User: What is the target, and where does this 93-residue minibinder sit on it?

Target: MISVTLSKIADVLGAEHRGADLTLDTVITDTRKVTPGCLFVALKGERFDAHDFADKAKANGAGALLVSRPLDIDLPQVIVKDTRQAFGQLAAWVRMQVPARWWR

Starting binder: ESKMERFLLKMKETLENMKERLEERGGGDPEIARIIEEIEKLLEEIDRILEEEGDEKAADKIFDEVFDFGLKYIDYAEDELADFLQFLFNFPD

Predicted starting complex, target first:
Amino acid sequence: MISVTLSKIADVLGAEHRGADLTLDTVITDTRKVTPGCLFVALKGERFDAHDFADKAKANGAGALLVSRPLDIDLPQVIVKDTRQAFGQLAAWVRMQVPARWWR
Amino acid sequence: ESKMERFLLKMKETLENMKERLEERGGGDPEIARIIEEIEKLLEEIDRILEEEGDEKAADKIFDEVFDFGLKYIDYAEDELADFLQFLFNFPD
């Protein structure tokens, strides 16, 4: 089981961290799948910008946001230049946390 | 089911879901066709490894290849990558 703090995520991404720290259980990109204590990652699509749904993510129990601009929402936030690139960087880091021999 | 089998089966499930979704979307788009072809190659390799018990080296390699594939095509794979990350967060030590 992998557990990571928002401050550690900010360090990994080289990004600004606003607000409180917390331990995150998962990463979610879809507001309909938000679970309590998740990191909601706001990705921009061709037709929709998920930054516009951050209020819904909070209402559904998100614990923190990964965003490309500061939002006026009372949740801790990590602010990056490009959330899709940051999501990929975070995924690569999580992959490295899986021990090479753990299935032995 | 071993831990290695659980990883391999989850990767297979994730790639199959992505393939199905892209087939619904793709309607003759050559980029989507190339992505589906890459998925099929990855699925074939996963199936081979599942049949060959205890091939941890091949399993490590395919794990990296599937993950790199998801990152390469992140514009098409956001939901699947997020689902796989959720699996990793919950995987027992």

Advisor: The target sequence comes from a gammaproteobacterial UDP-N-acetylmuramoylalanyl-D-glutamyl-2,6-diaminopimelate–D-alanyl-D-alanine ligase, a cell wall enzyme. The site spans its helix from Arg84 to Arg95, the region around Trp102 and Trp103, its N-terminus and the stretch around Asp25. All structures and binding changes here are computational predictions, not observations.

User: Does p.Phe7Tyr with p.Ala82Asp hurt the binder's binding?

Advisor: Yes, it badly hurts predicted binding, so the starting binder remains the parent sequence. Tyr7 keeps the target's Trp102 and Trp103 but loses its Val98. Asp82, replacing a scarcely engaged alanine, reaches target Leu43 and Arg84. Added polarity beside hydrophobic residues may be the cost.

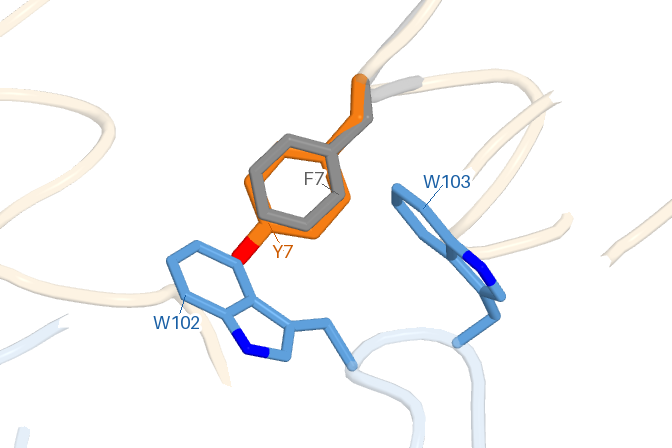
The p.Phe7Tyr mutation by target Trp102 and Trp103, with the old binder overlaid on the new pose: old side chain gray, new orange, target residues blue. Each close-up shows one of several predicted models, with close polar atoms joined by dashes; some don't hold up in repeat predictions, and the text doesn't count them.

User: Real talk, is p.Phe63Trp with p.Phe89Tyr bad news for binding?

Advisor: Yes, modelled binding suffers greatly. Trp63 keeps target Arg95 but loses Val98 and Trp103. Tyr89 gains a backbone hydrogen bond to target Ile2 and loses Val4. Either larger ring may fit poorly.

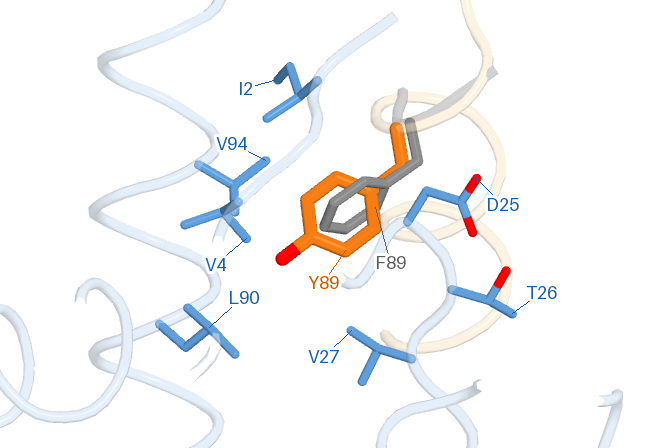
The p.Phe89Tyr mutation among target Ile2, Val4, Asp25 and Val94.

User: Is p.Glu78Ala with p.Gln86Lys an upgrade?

Advisor: Yes, a predicted upgrade, and this mutant becomes the parent sequence. Ala78 gives up contact with target Leu43 and a salt bridge to Arg84, while position 86 stays peripheral. Elsewhere, binder Glu56 pairs with target Arg104, and binder Asp79 hydrogen-bonds to target Thr29, though near the like-charged Asp30. These shifts may compensate, but neither mutation can be credited alone.

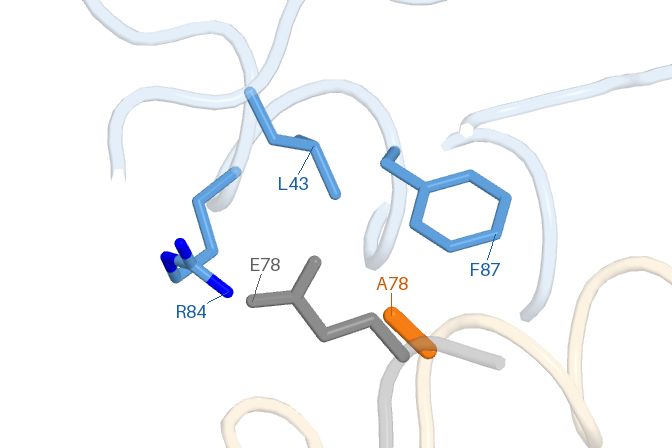
The p.Glu78Ala mutation by target Leu43, Arg84 and Phe87.

User: Does the binder bind the target better with p.Phe89Leu?

Advisor: Yes, better in the model, and it joins the parent sequence. Leu89 retains target Ile2, Asp25 and Val94, including the backbone bond to Ile2, while releasing Val4 and Val27. Binder Asn90 now meets target Asp25, and binder Asp60 hydrogen-bonds to target Trp103, although Glu56 on the binder loses its salt bridge. A smaller hydrophobic side chain may let the helix settle better.

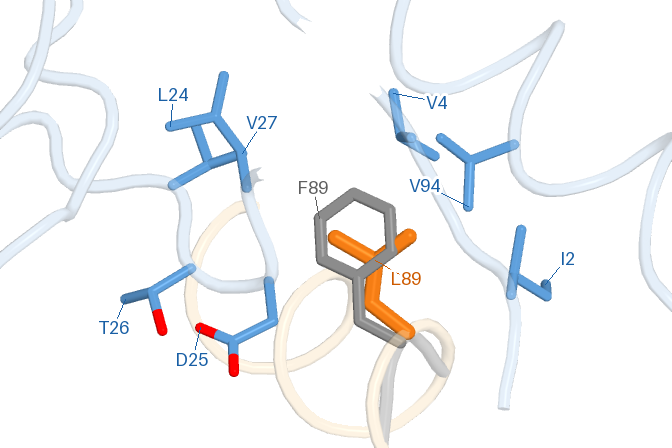
The p.Phe89Leu mutation among target Ile2, Val4, Asp25, Val27 and Val94.

User: Hypothetically, would p.Leu89Glu make binding worse or better?

Advisor: Far worse, by prediction. Glu89 hydrogen-bonds to target Thr26 but abandons Ile2 and Val94 and sits near the target's negative Asp25. Lost hydrophobic contact and charge repulsion probably outweigh the new bond.

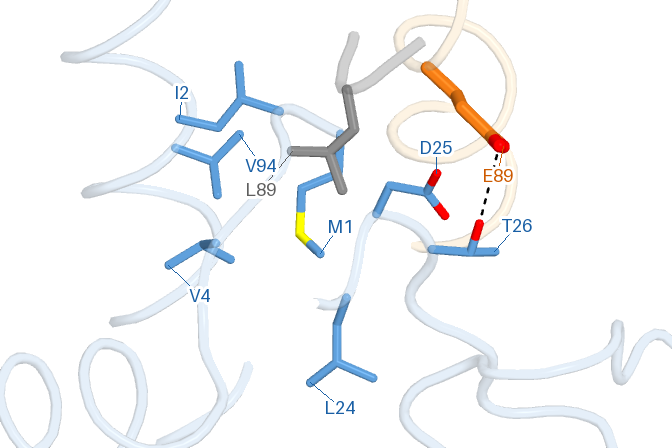
The p.Leu89Glu mutation near target Ile2, Asp25, Thr26 and Val94.

User: Does p.Phe67Ala with p.Ala78Glu hurt binding?

Advisor: Yes, predicted binding falls sharply. Ala67 still touches target Arg95 but no longer reaches Ala91. Glu78 recovers its salt bridge to target Arg84, while binder Asp79 loses its bond to target Thr29. Removing the ring may leave a gap, though the restored glutamate could also contribute.

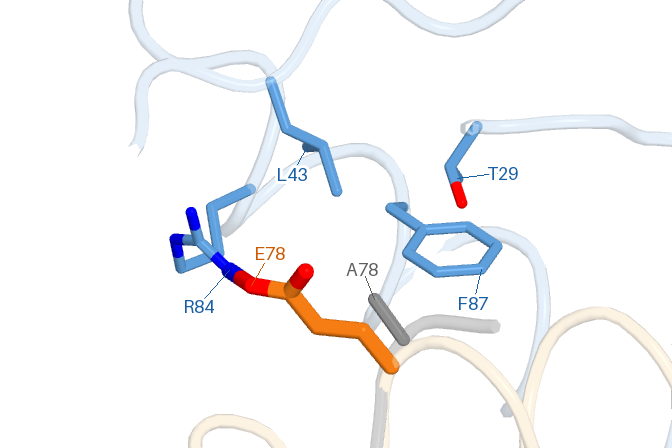
The p.Ala78Glu mutation by target Thr29, Leu43, Arg84 and Phe87.

User: Real talk, is p.Leu81Phe bad news?

Advisor: Yes, computed binding suffers. Leu81 lies against target Phe87 and Ala91, whereas phenylalanine keeps only Ala91. Binder Arg21 also ends up near the target's positive Arg32 and Lys33, suggesting that the bulkier ring shifts the binder unfavorably.

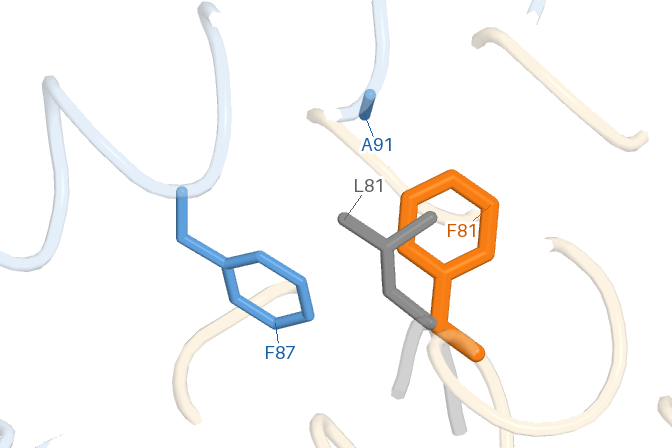
The p.Leu81Phe mutation by target Phe87 and Ala91.

User: Is p.Met4Phe with p.Leu71Tyr an upgrade?

Advisor: No, a large predicted downgrade. Position 4 still touches target Trp103, and position 71 target Gly88. Binder Asp60 loses its hydrogen bond to that tryptophan, but the contacts hardly explain so large a drop.

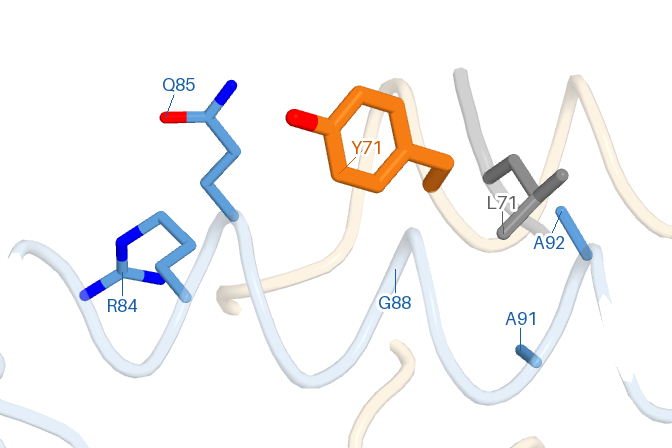
The p.Leu71Tyr mutation near target Arg84, Gly88 and Ala92.

User: Does the binder bind better with p.Met4Arg and p.Asp79Ser?

Advisor: Yes, it is predicted to, and both enter the parent sequence. Arg4 keeps target Trp103 and adds Arg104. Ser79 gives up the bond to target Thr29 but removes a negative charge beside Asp30. Binder Asp93 gains a salt bridge to target Arg101 and a hydrogen bond to Trp102. Reduced repulsion, broader contact or both could be responsible.

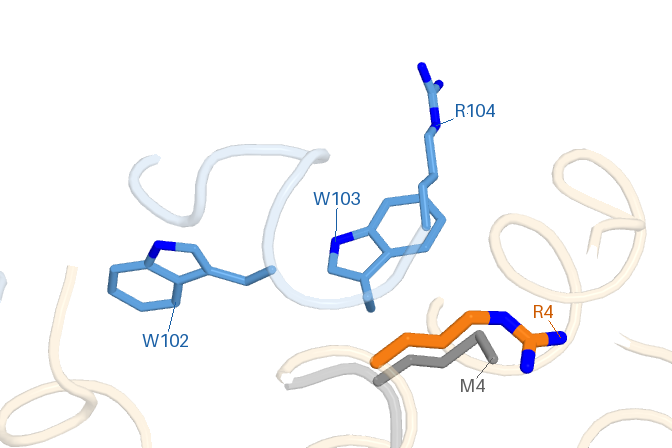
The p.Met4Arg mutation by target Trp102, Trp103 and Arg104.

User: Hypothetically, would p.Ala78Val with p.Leu89Phe make binding worse or better?

Advisor: Much worse, the model says. Val78 engages target Thr29 and Leu43, which alanine only grazes. Phe89 regains target Val4 and Val27 but loses the backbone bond to Ile2, and binder Asn90 parts from target Asp25. This fits the earlier preference for leucine, though valine may share the blame.

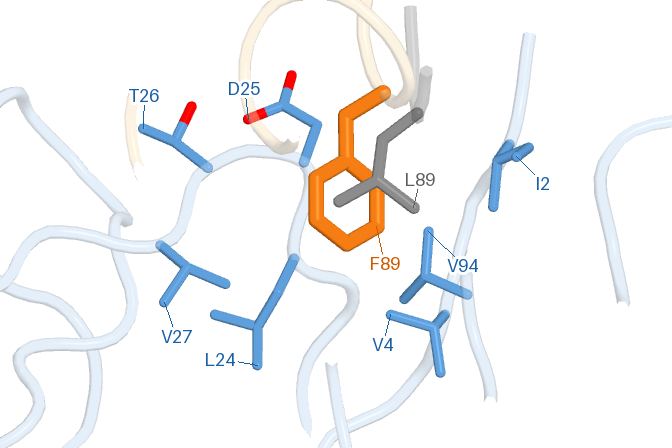
The p.Leu89Phe mutation among target Ile2, Val4, Asp25 and Val27.

User: Does p.Phe67Tyr with p.Ile74Trp hurt binding?

Advisor: Yes, it is expected to hurt severely. In the parent sequence, Phe67 rests on target Ala91 and Arg95, and Ile74 on target Arg84 and Phe87. The mutant cannot be placed reliably, so crowding by the larger side chains is only a guess.

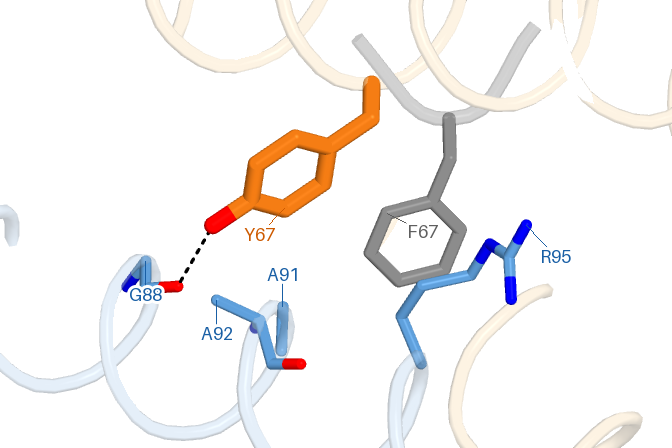
The p.Phe67Tyr mutation with target Gly88, Ala91, Ala92 and Arg95.

User: Real talk, is p.Phe91Tyr bad news?

Advisor: Yes, predicted binding suffers. Tyr91 preserves both the backbone bond to target Met1 and the contact with Trp102. Binder Arg4 loses target Arg104, but nothing in the local contacts explains the hydroxyl's cost.

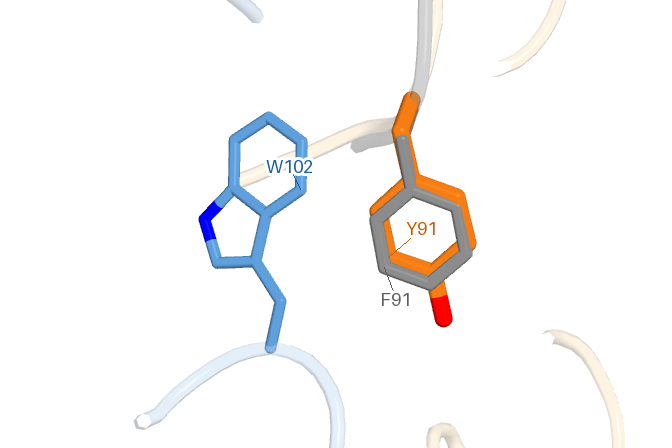
The p.Phe91Tyr mutation beside target Trp102.

User: Is p.Arg4Ile with p.Leu89Tyr an upgrade?

Advisor: No, a steep downgrade in the model. Ile4 holds target Trp103 but loses Arg104. Tyr89 still touches target Ile2 and Val94 but loses Asp25 and the backbone bond. A ring again seems a poorer fit at 89, though this mutant does not isolate it.

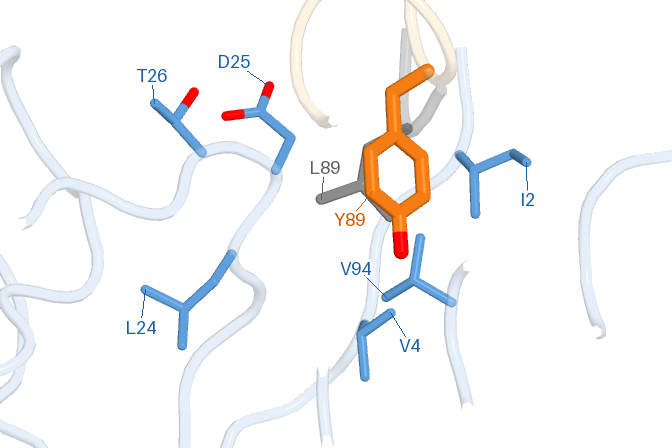
The p.Leu89Tyr mutation near target Ile2, Asp25 and Val94.

User: Does the binder bind better with p.Asp64Asn?

Advisor: No, predicted binding is about the same, so the parent sequence keeps Asp64. Its salt bridge to target Arg95 becomes a hydrogen bond in the mutant, suggesting that a neutral polar partner suffices.

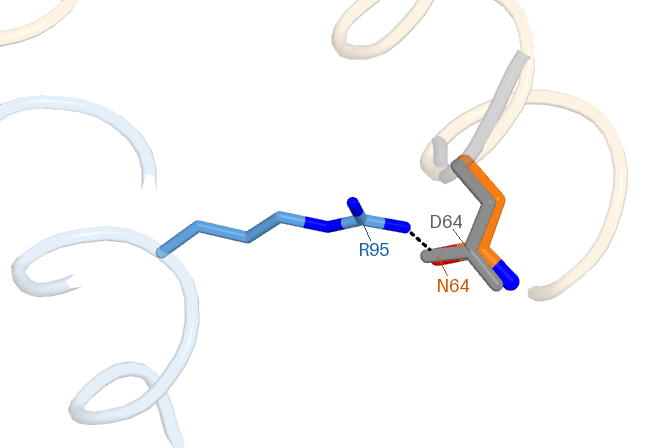
The p.Asp64Asn mutation beside target Arg95.

User: Hypothetically, would the binder mutations p.Leu43Ile and p.Asp60Met make binding worse or better?

Advisor: Neither, by prediction, and the parent sequence stands. Binder position 43 has no lasting target contact either way. Met60 keeps target Trp103 but loses the salt bridge to Arg104, perhaps offset by a new one between binder Asp68 and target Arg95.

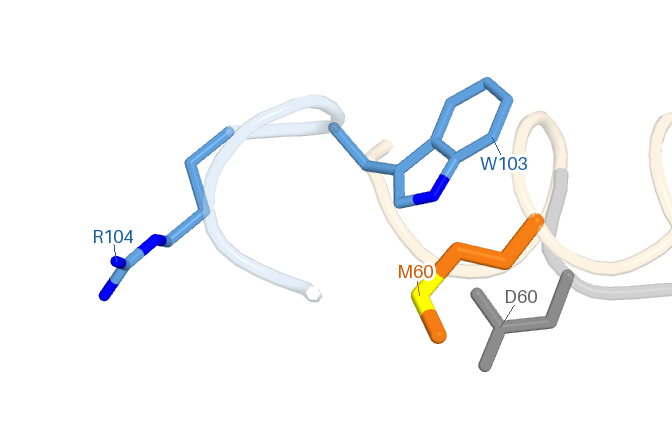
The p.Asp60Met mutation by target Trp103 and Arg104.

User: Does p.Phe63Leu with p.Leu88Lys hurt binding?

Advisor: Yes, computed binding drops heavily. Leu63 trades target Arg95 and Trp103 for Trp102. Lys88 keeps target Val94 and hydrogen-bonds to the Arg95 backbone, but loses Val98. Removing the ring or putting a charge against this hydrophobic patch could each be costly.

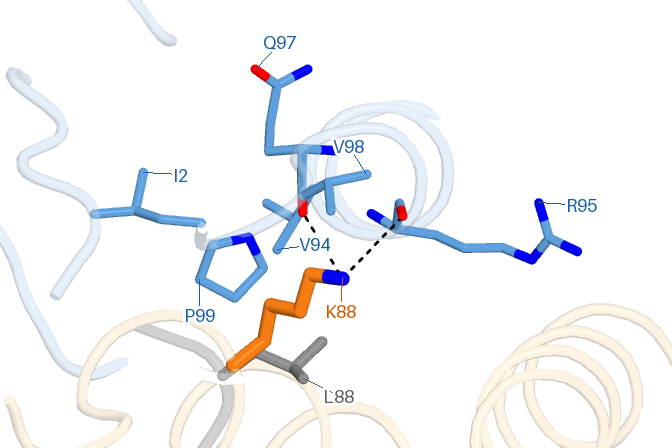
The p.Leu88Lys mutation near target Val94, Arg95 and Val98.

User: Which design comes out best overall?

Advisor: The one carrying p.Met4Arg, p.Glu78Ala, p.Asp79Ser, p.Gln86Lys and p.Phe89Leu, which is predicted to bind far better than the starting binder.

Its sequence: ESKRERFLLKMKETLENMKERLEERGGGDPEIARIIEEIEKLLEEIDRILEEEGDEKAADKIFDEVFDFGLKYIDYAASELADFLKFLLNFPD

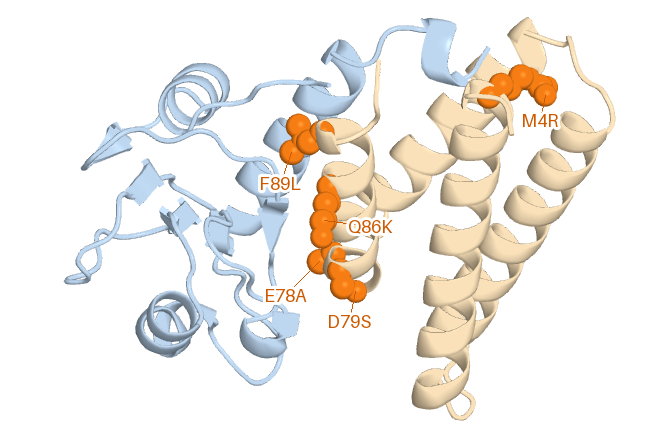
The final complex, with the target pale blue, the binder pale orange and side chains that differ from the start as orange spheres.

User: So what does this target want from a binder?

Advisor: The predictions favor a hydrophobic face, with binder Phe67, Leu71, Ile74, Leu81, Leu85 and Leu88 covering the target from Arg84 to Val98, and binder Phe7, Phe63 and Phe91 against the target's Trp102 and Trp103. Around it, binder Asp60, Asp64, Asp75 and Asp93 pair with target arginines, although the charges at 60 and 64 appear dispensable.

Single mutations give the firmest preferences: leucine over phenylalanine at binder positions 81 and 89, phenylalanine over tyrosine at 91, and no glutamate at 89 beside target Asp25. Paired mutations more tentatively favor arginine at 4 and small, uncharged residues at 78 and 79. They also argue against enlarging the hydrophobic side chains, removing the rings at 63 and 67, or placing a charge at 82 or 88.